Side-chain preferences of a minibinder against a Bacillales threonine transporter

A phenylalanine on a helix of the target, a threonine transporter from Bacillales, lies amid the largely hydrophobic site considered here, with a lysine to one side and a short polar loop to another. The binder is a 65-residue miniprotein, and each candidate is made from the best design so far and compared with it. All structures and outcomes described here are computed predictions, and none has been measured by experiment.

The target sequence is: MNTNKNDKEHITFNTPFELGLRALTILSAISPSSLDVQRLLFYDYLIIYSSDIKNGPPSIHPHTPHRSGGLIIRRKILQEGLNIMYSKSLLDIVYDHNGITYKSSELTLPFLKLINSNYLTRLQVNTKWITEQFSAYSNDELKNYIDSNLVKWGGEFDYEYLIRGEEKE

The starting binder is: DEERKRKILMAIDNAKYFFEGSDFNTSFLDKIANTGEIDKLKNEMAFYSVLLDELLKEAREKEAQ

Predicted starting complex, target first:
Amino acid sequence: MNTNKNDKEHITFNTPFELGLRALTILSAISPSSLDVQRLLFYDYLIIYSSDIKNGPPSIHPHTPHRSGGLIIRRKILQEGLNIMYSKSLLDIVYDHNGITYKSSELTLPFLKLINSNYLTRLQVNTKWITEQFSAYSNDELKNYIDSNLVKWGGEFDYEYLIRGEEKE
Amino acid sequence: DEERKRKILMAIDNAKYFFEGSDFNTSFLDKIANTGEIDKLKNEMAFYSVLLDELLKEAREKEAQ
């Protein structure tokens, strides 16, 4: 059986569509609150690799050696995904004193309910757990938690996250 | 070019995997993959836009039932 075409190579769950759709799930779970792109990125990472968190649910994505494309690169892809979802009215953008945040629109939840796939169902379970687990964390507290967890997951990931801006290792 | 088509085919495969177990009608994906419809798509983002339009169209049709 040819596996190079199947799950591992073609499961690059970090395309703009997939990151955007996972963002809709997050925004739905924390409605009516809004989140900035950094928090969405952190929640997305924790949701797909949730089994590394104490008492966390099973991870959605496999823990492959190259699963980390770098948080900087994922941020750009997530922004592209948010833009296409916005273009279809599947989320709202909120501009305030502190910058740009995102929230669910009136279409977000009805849209997700109609998809109802196996992947989305598992995603919604993990999303609820993660958002409830970290609901009281500030953005800085969540960043510090991620920093600690990245070190635990090995060195290949902590360089990219710990270096602010758009540097590569 | 060949890179464009390969990216679109990968996007189609990922969508098929994502929709496993869904009530969404995925025959649209097979049609695009098996015809010259890929040649009409500028890039993978154009595919994603069409995919979202089809999902929204099906959502409305299911509400009409």

The starting binder meets the site in two regions. From its fourth helix, M45, Y48, L51, L52, L55 and L56 cover the target surface around F17, I84 and F111, while S49 and D53 pair with target K88. From its first helix and the following loop, Y17, F18, F19, E20 and S22 reach target F13, L21 and the stretch from I115 to Y119.

The first candidate, S22V/Y48I, is predicted to bind far worse than the start. Binder S22 hydrogen-bonds to the backbone of target I115, and binder Y48 rests against target F17. The mutations remove the serine hydroxyl and the aromatic ring together, and no reliable complex emerges, so this candidate cannot apportion the loss.

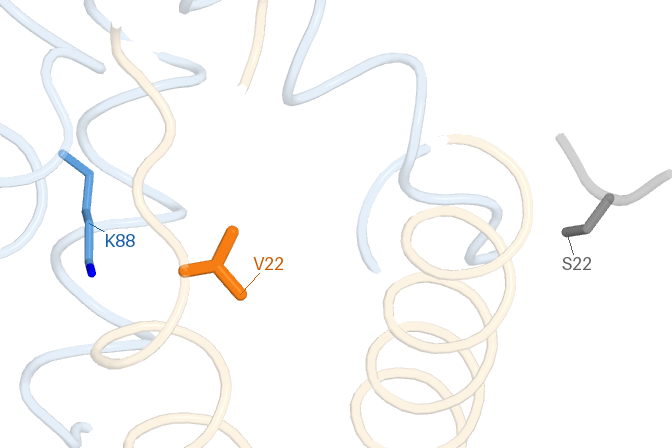
S22V is shown with target K88, with the old side chain gray, the new one orange and the target blue. Dashes in these pictures mark polar contacts in a single prediction; the text counts only contacts that most of the models share.

F18E, in the first helix, is also predicted to bind far worse. The phenylalanine lies against target L21 and Y119, and its backbone hydrogen-bonds to target S117. With glutamate the binder's placement becomes uncertain, plausibly because a charge is costly to bury among these side chains.

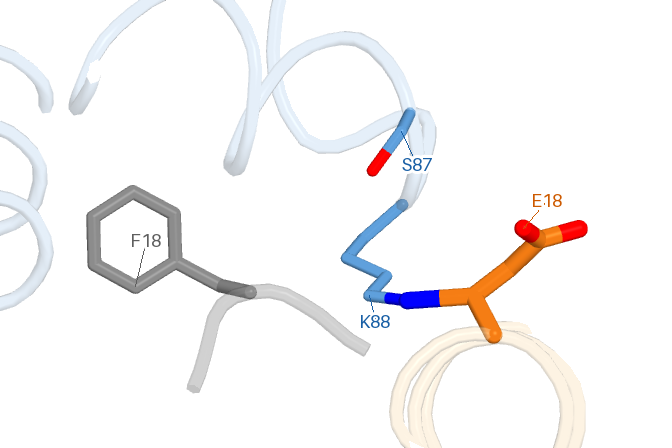
F18E is shown with target S87 and K88.

With M10N, predicted binding is essentially unchanged. Neither methionine nor asparagine keeps a lasting contact with the target from this first-helix position. Binder M45 gains a contact with target E80 to no evident benefit, and M10 is retained.

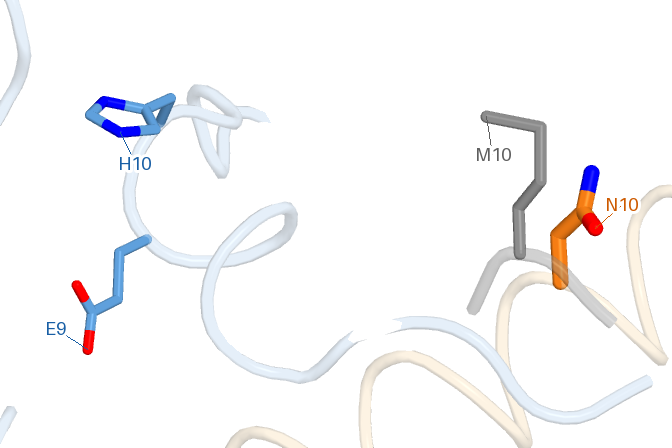
M10N appears with target E9 and H10.

The pair M10V/L52F is predicted to bind worse. Binder position 10 again makes no consistent contact, whereas L52 sits among target F17, I84, M85, K88 and F111. Phenylalanine keeps these neighbours and adds target L90; elsewhere, binder F18 gains target F17 and binder M45 loses target P16. The larger ring may shift the helix, although its effect is not separated from that of M10V.

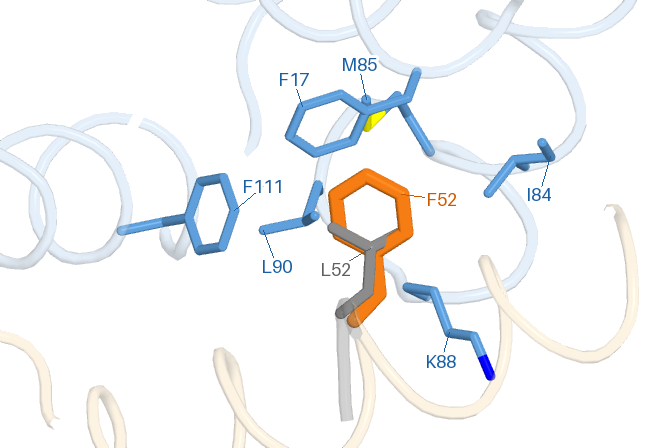
L52F is drawn among target F17, I84, M85, K88, L90 and F111.

For L51Y/A59G, both in the fourth helix, the prediction is much worse binding. Binder L51 touches target F17 and A59 grazes target L114, but the mutant cannot be placed with confidence. Tyrosine may crowd the target ring, or glycine may loosen the helix.

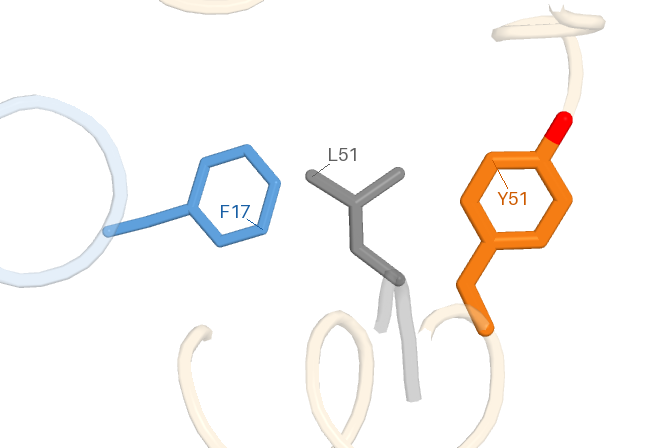
L51Y is shown with target F17.

Y48I alone is predicted to bind far worse, and it yields no dependable bound arrangement. A shorter, β-branched side chain apparently cannot replace the broad face that tyrosine offers target F17. This mutation is enough to account for the S22V/Y48I result, which leaves the effect of S22V unknown.

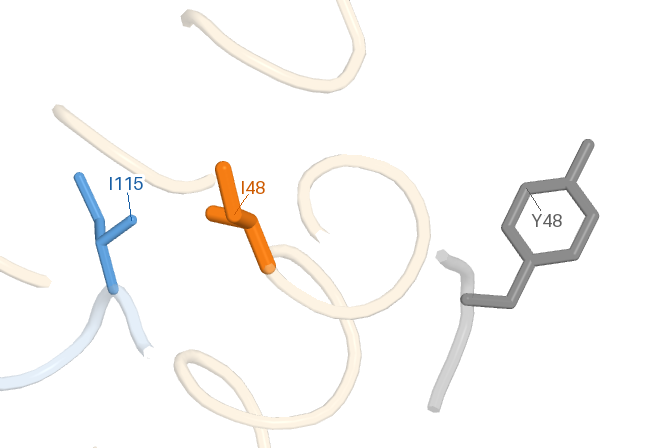
Y48I is shown with target I115.

The loop mutation F24V is predicted to bind better. The phenylalanine has no persistent partner on the target, whereas valine settles against target L114, and binder Y17 also picks up target H10. The compact side chain seems to fit where the ring does not. F24V is carried forward in the best design so far.

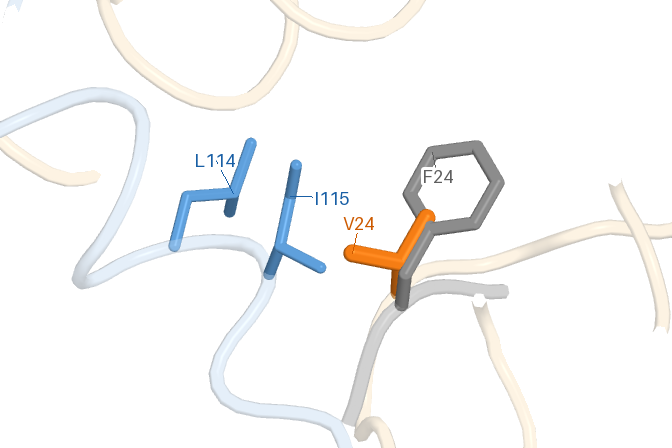
F24V appears with target L114 and I115.

On that background, S49V is predicted to bind worse. Serine hydrogen-bonds from the fourth helix to target K88, while valine only brushes the lysine. Leaving that charged group with less polar support is the likely cost.

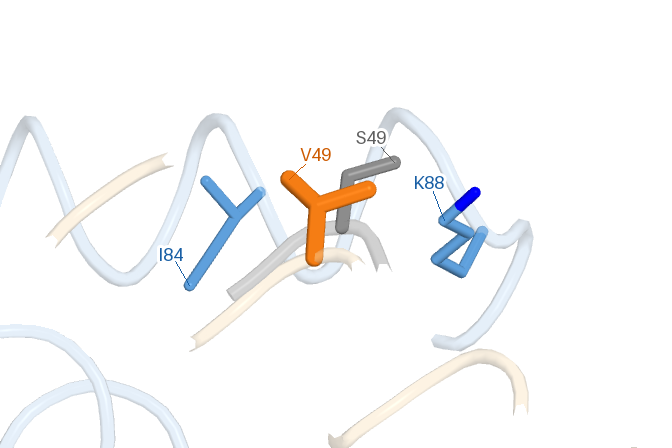
S49V is drawn with target I84 and K88.

Predicted binding falls sharply with Y48G/L55K. In the best design so far, binder Y48 covers target T15, P16 and F17, and L55 lies against target F17 and F111. The candidate, which has no well-defined docking position, strips away the ring and brings a charge to the same hydrophobic patch. Either change could be responsible.

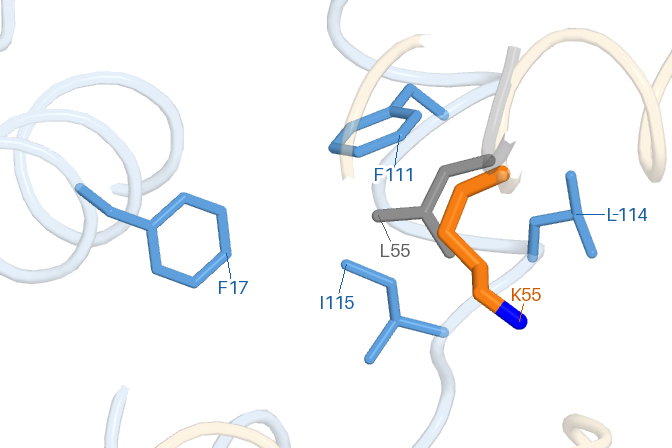
L55K is shown with target F17, F111, L114 and I115.

E20H/Y48L is likewise predicted to bind far worse, with no trustworthy model of the complex. Binder E20 holds target N118 through a backbone-to-backbone hydrogen bond, which histidine could in principle preserve. Suspicion therefore falls on the loss of the tyrosine ring over target F17, in keeping with Y48I.

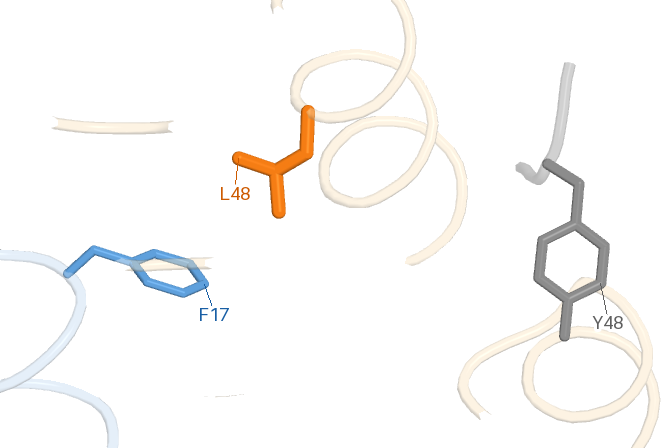
Y48L is shown with target F17.

The candidate bearing A59L is predicted to bind better. From the far end of the fourth helix, alanine contacts target L114, and leucine keeps that contact while extending to target P110. The longer side chain probably buries more of the hydrophobic surface, and it remains well suited to a helix. A59L joins F24V in the best design so far.

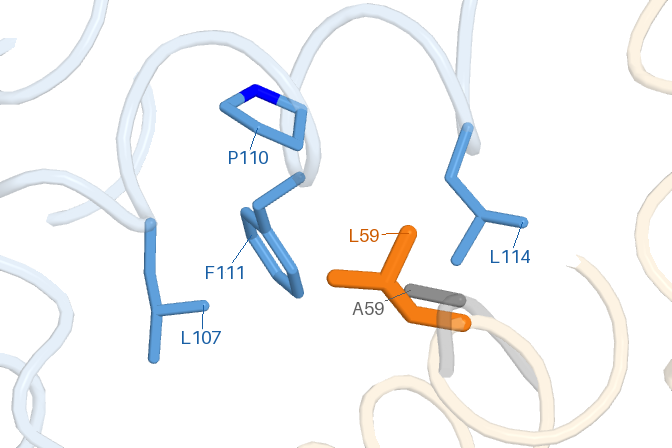
A59L is drawn with target L107, P110, F111 and L114.

E20Q makes little difference to predicted binding and is not kept. The hydrogen bond from the binder loop to target N118 persists, as expected for a bond between main-chain atoms. The negative charge appears dispensable.

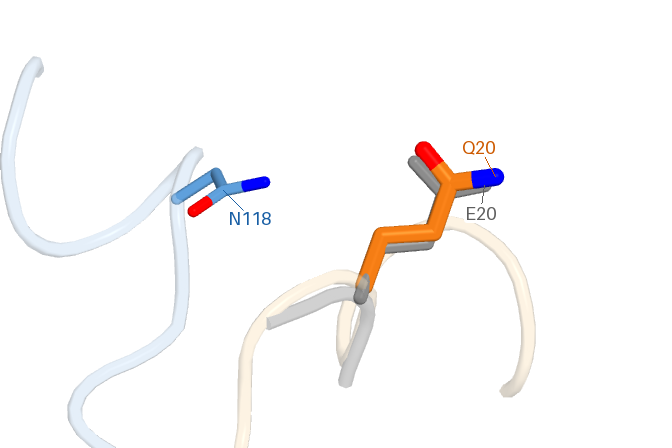
E20Q appears with target N118.

F19T, in the first helix, is predicted to bind about as well as the best design so far. The phenylalanine's contact with target I115 gives way to a glancing one between threonine and target S117, and binder Y17 loses target F13. The contacts do not explain why these losses are tolerated. F19 stays.

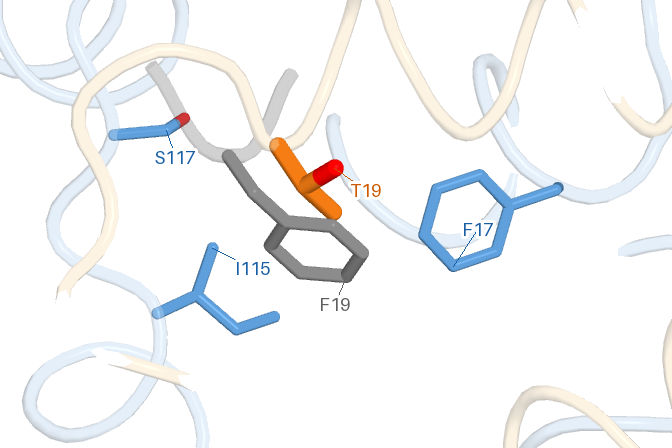
F19T is shown with target F17, I115 and S117.

S49D also leaves predicted binding about level and is not adopted. Aspartate turns the hydrogen bond with target K88 into a salt bridge. Read alongside S49V, this suggests that the position needs a polar partner for the lysine but gains little from a charge, perhaps because binder D53 already supplies one.

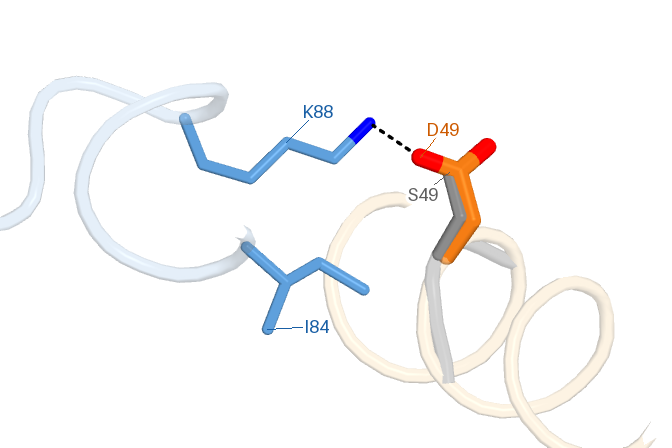
S49D is drawn with target I84 and K88.

Far worse binding is predicted for V24M. Valine sits against target L114, whereas the methionine variant has no reliably modelled position on the target. Since phenylalanine is also inferior to valine, this loop position seems to favor a short, branched side chain over hydrophobic bulk.

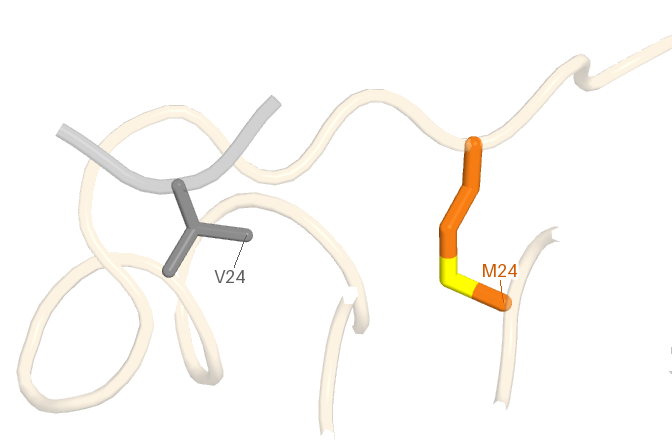
V24M is shown with no target residue near enough to be drawn.

With L51I, the binder is predicted to bind much as before. Isoleucine keeps the contact with target F17, so a different branching pattern at the same size appears acceptable here. Leucine is retained.

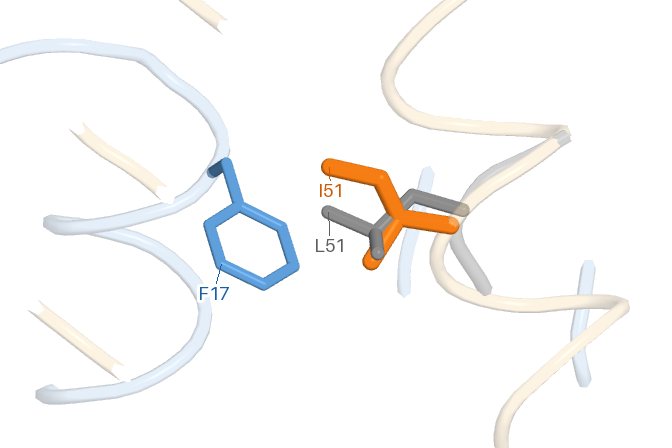
L51I appears with target F17.

The fourth-helix pair E44D/L55G is predicted to bind far worse. Binder E44 only skims target T15 and P16, and aspartate loses even that. Binder L55 presses on target F17 and F111, whereas glycine makes only faint contact with target F111 and L114. The missing leucine and a more flexible helix are the likelier causes, though neither mutation is examined alone.

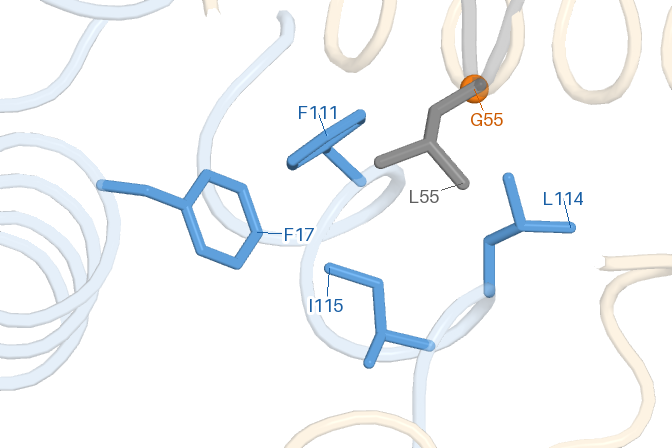
L55G is shown with target F17, F111, L114 and I115.

F18I/E58Q is predicted to bind better. Isoleucine keeps the contacts that binder F18 now makes with target E18 and Y119, preserves the backbone hydrogen bond to target S117, and adds target F17. Along the same helix, binder M10 reaches target T12, and binder N14 touches and hydrogen-bonds to target T15. In the fourth helix, Q58 meets target L114 more lightly than E58 does, and binder K62 loses it. Closer seating of the first helix may explain the gain, but the credit belongs to the pair, and both mutations are carried forward.

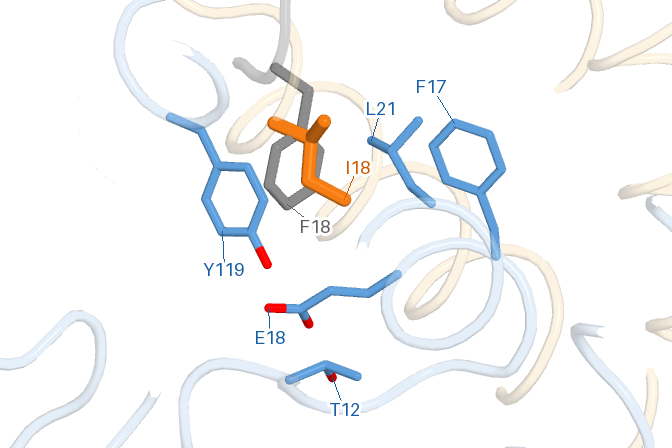
F18I is drawn with target T12, F17, E18, L21 and Y119.

S22T/L55K is predicted to bind much worse, and its bound position is unresolved. Threonine retains a hydroxyl that might still reach the backbone of target I115, although its methyl group could crowd the loop. Lysine again replaces the leucine facing target F17 and F111, which makes it the more probable cause without isolating it.

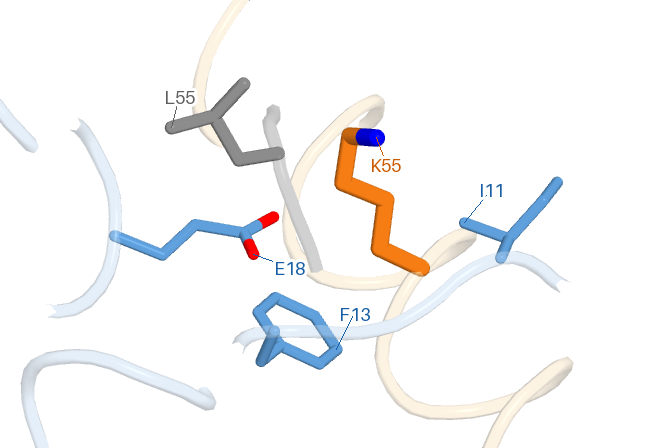
L55K is shown with target I11, F13 and E18.

The best design overall is F18I/F24V/E58Q/A59L, which is predicted to bind far better than the start and has a confidently modelled interface. Its sequence is: DEERKRKILMAIDNAKYIFEGSDVNTSFLDKIANTGEIDKLKNEMAFYSVLLDELLKQLREKEAQ

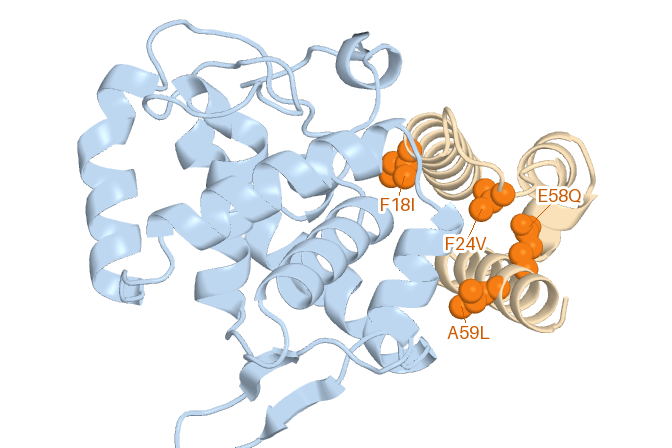
The whole final complex is shown with the target pale blue, the binder pale orange and the side chains that differ from the start as orange spheres.

For this target, the predictions favor a binder helix that covers target F17 and F111 with closely fitted hydrophobic side chains: tyrosine at binder position 48, leucine or isoleucine at 51, and leucines at 52 and 55. The case for Y48 rests partly on a single mutation, whereas those for L52 and L55 rest on paired ones. Valine at 24 and leucine at 59 extend this cover over target L114 and P110. Beside it, target K88 is best met by serine or aspartate at binder position 49, with D53 supplying a salt bridge.

In the first helix and loop, the predictions favor a hydrophobic residue at binder position 18, with isoleucine preferred when accompanied by Q58. Hydrogen bonds involving the backbone tie this region to target I115, S117 and N118, and the binder tolerates threonine at 19 and glutamine at 20. The changes to avoid are glutamate at 18, a long or bulky side chain at 24, loss of the ring at 48 and loss of polarity at 49. With less certainty, the predictions also disfavor aromatic residues at 51 and 52, and lysine or glycine at 55.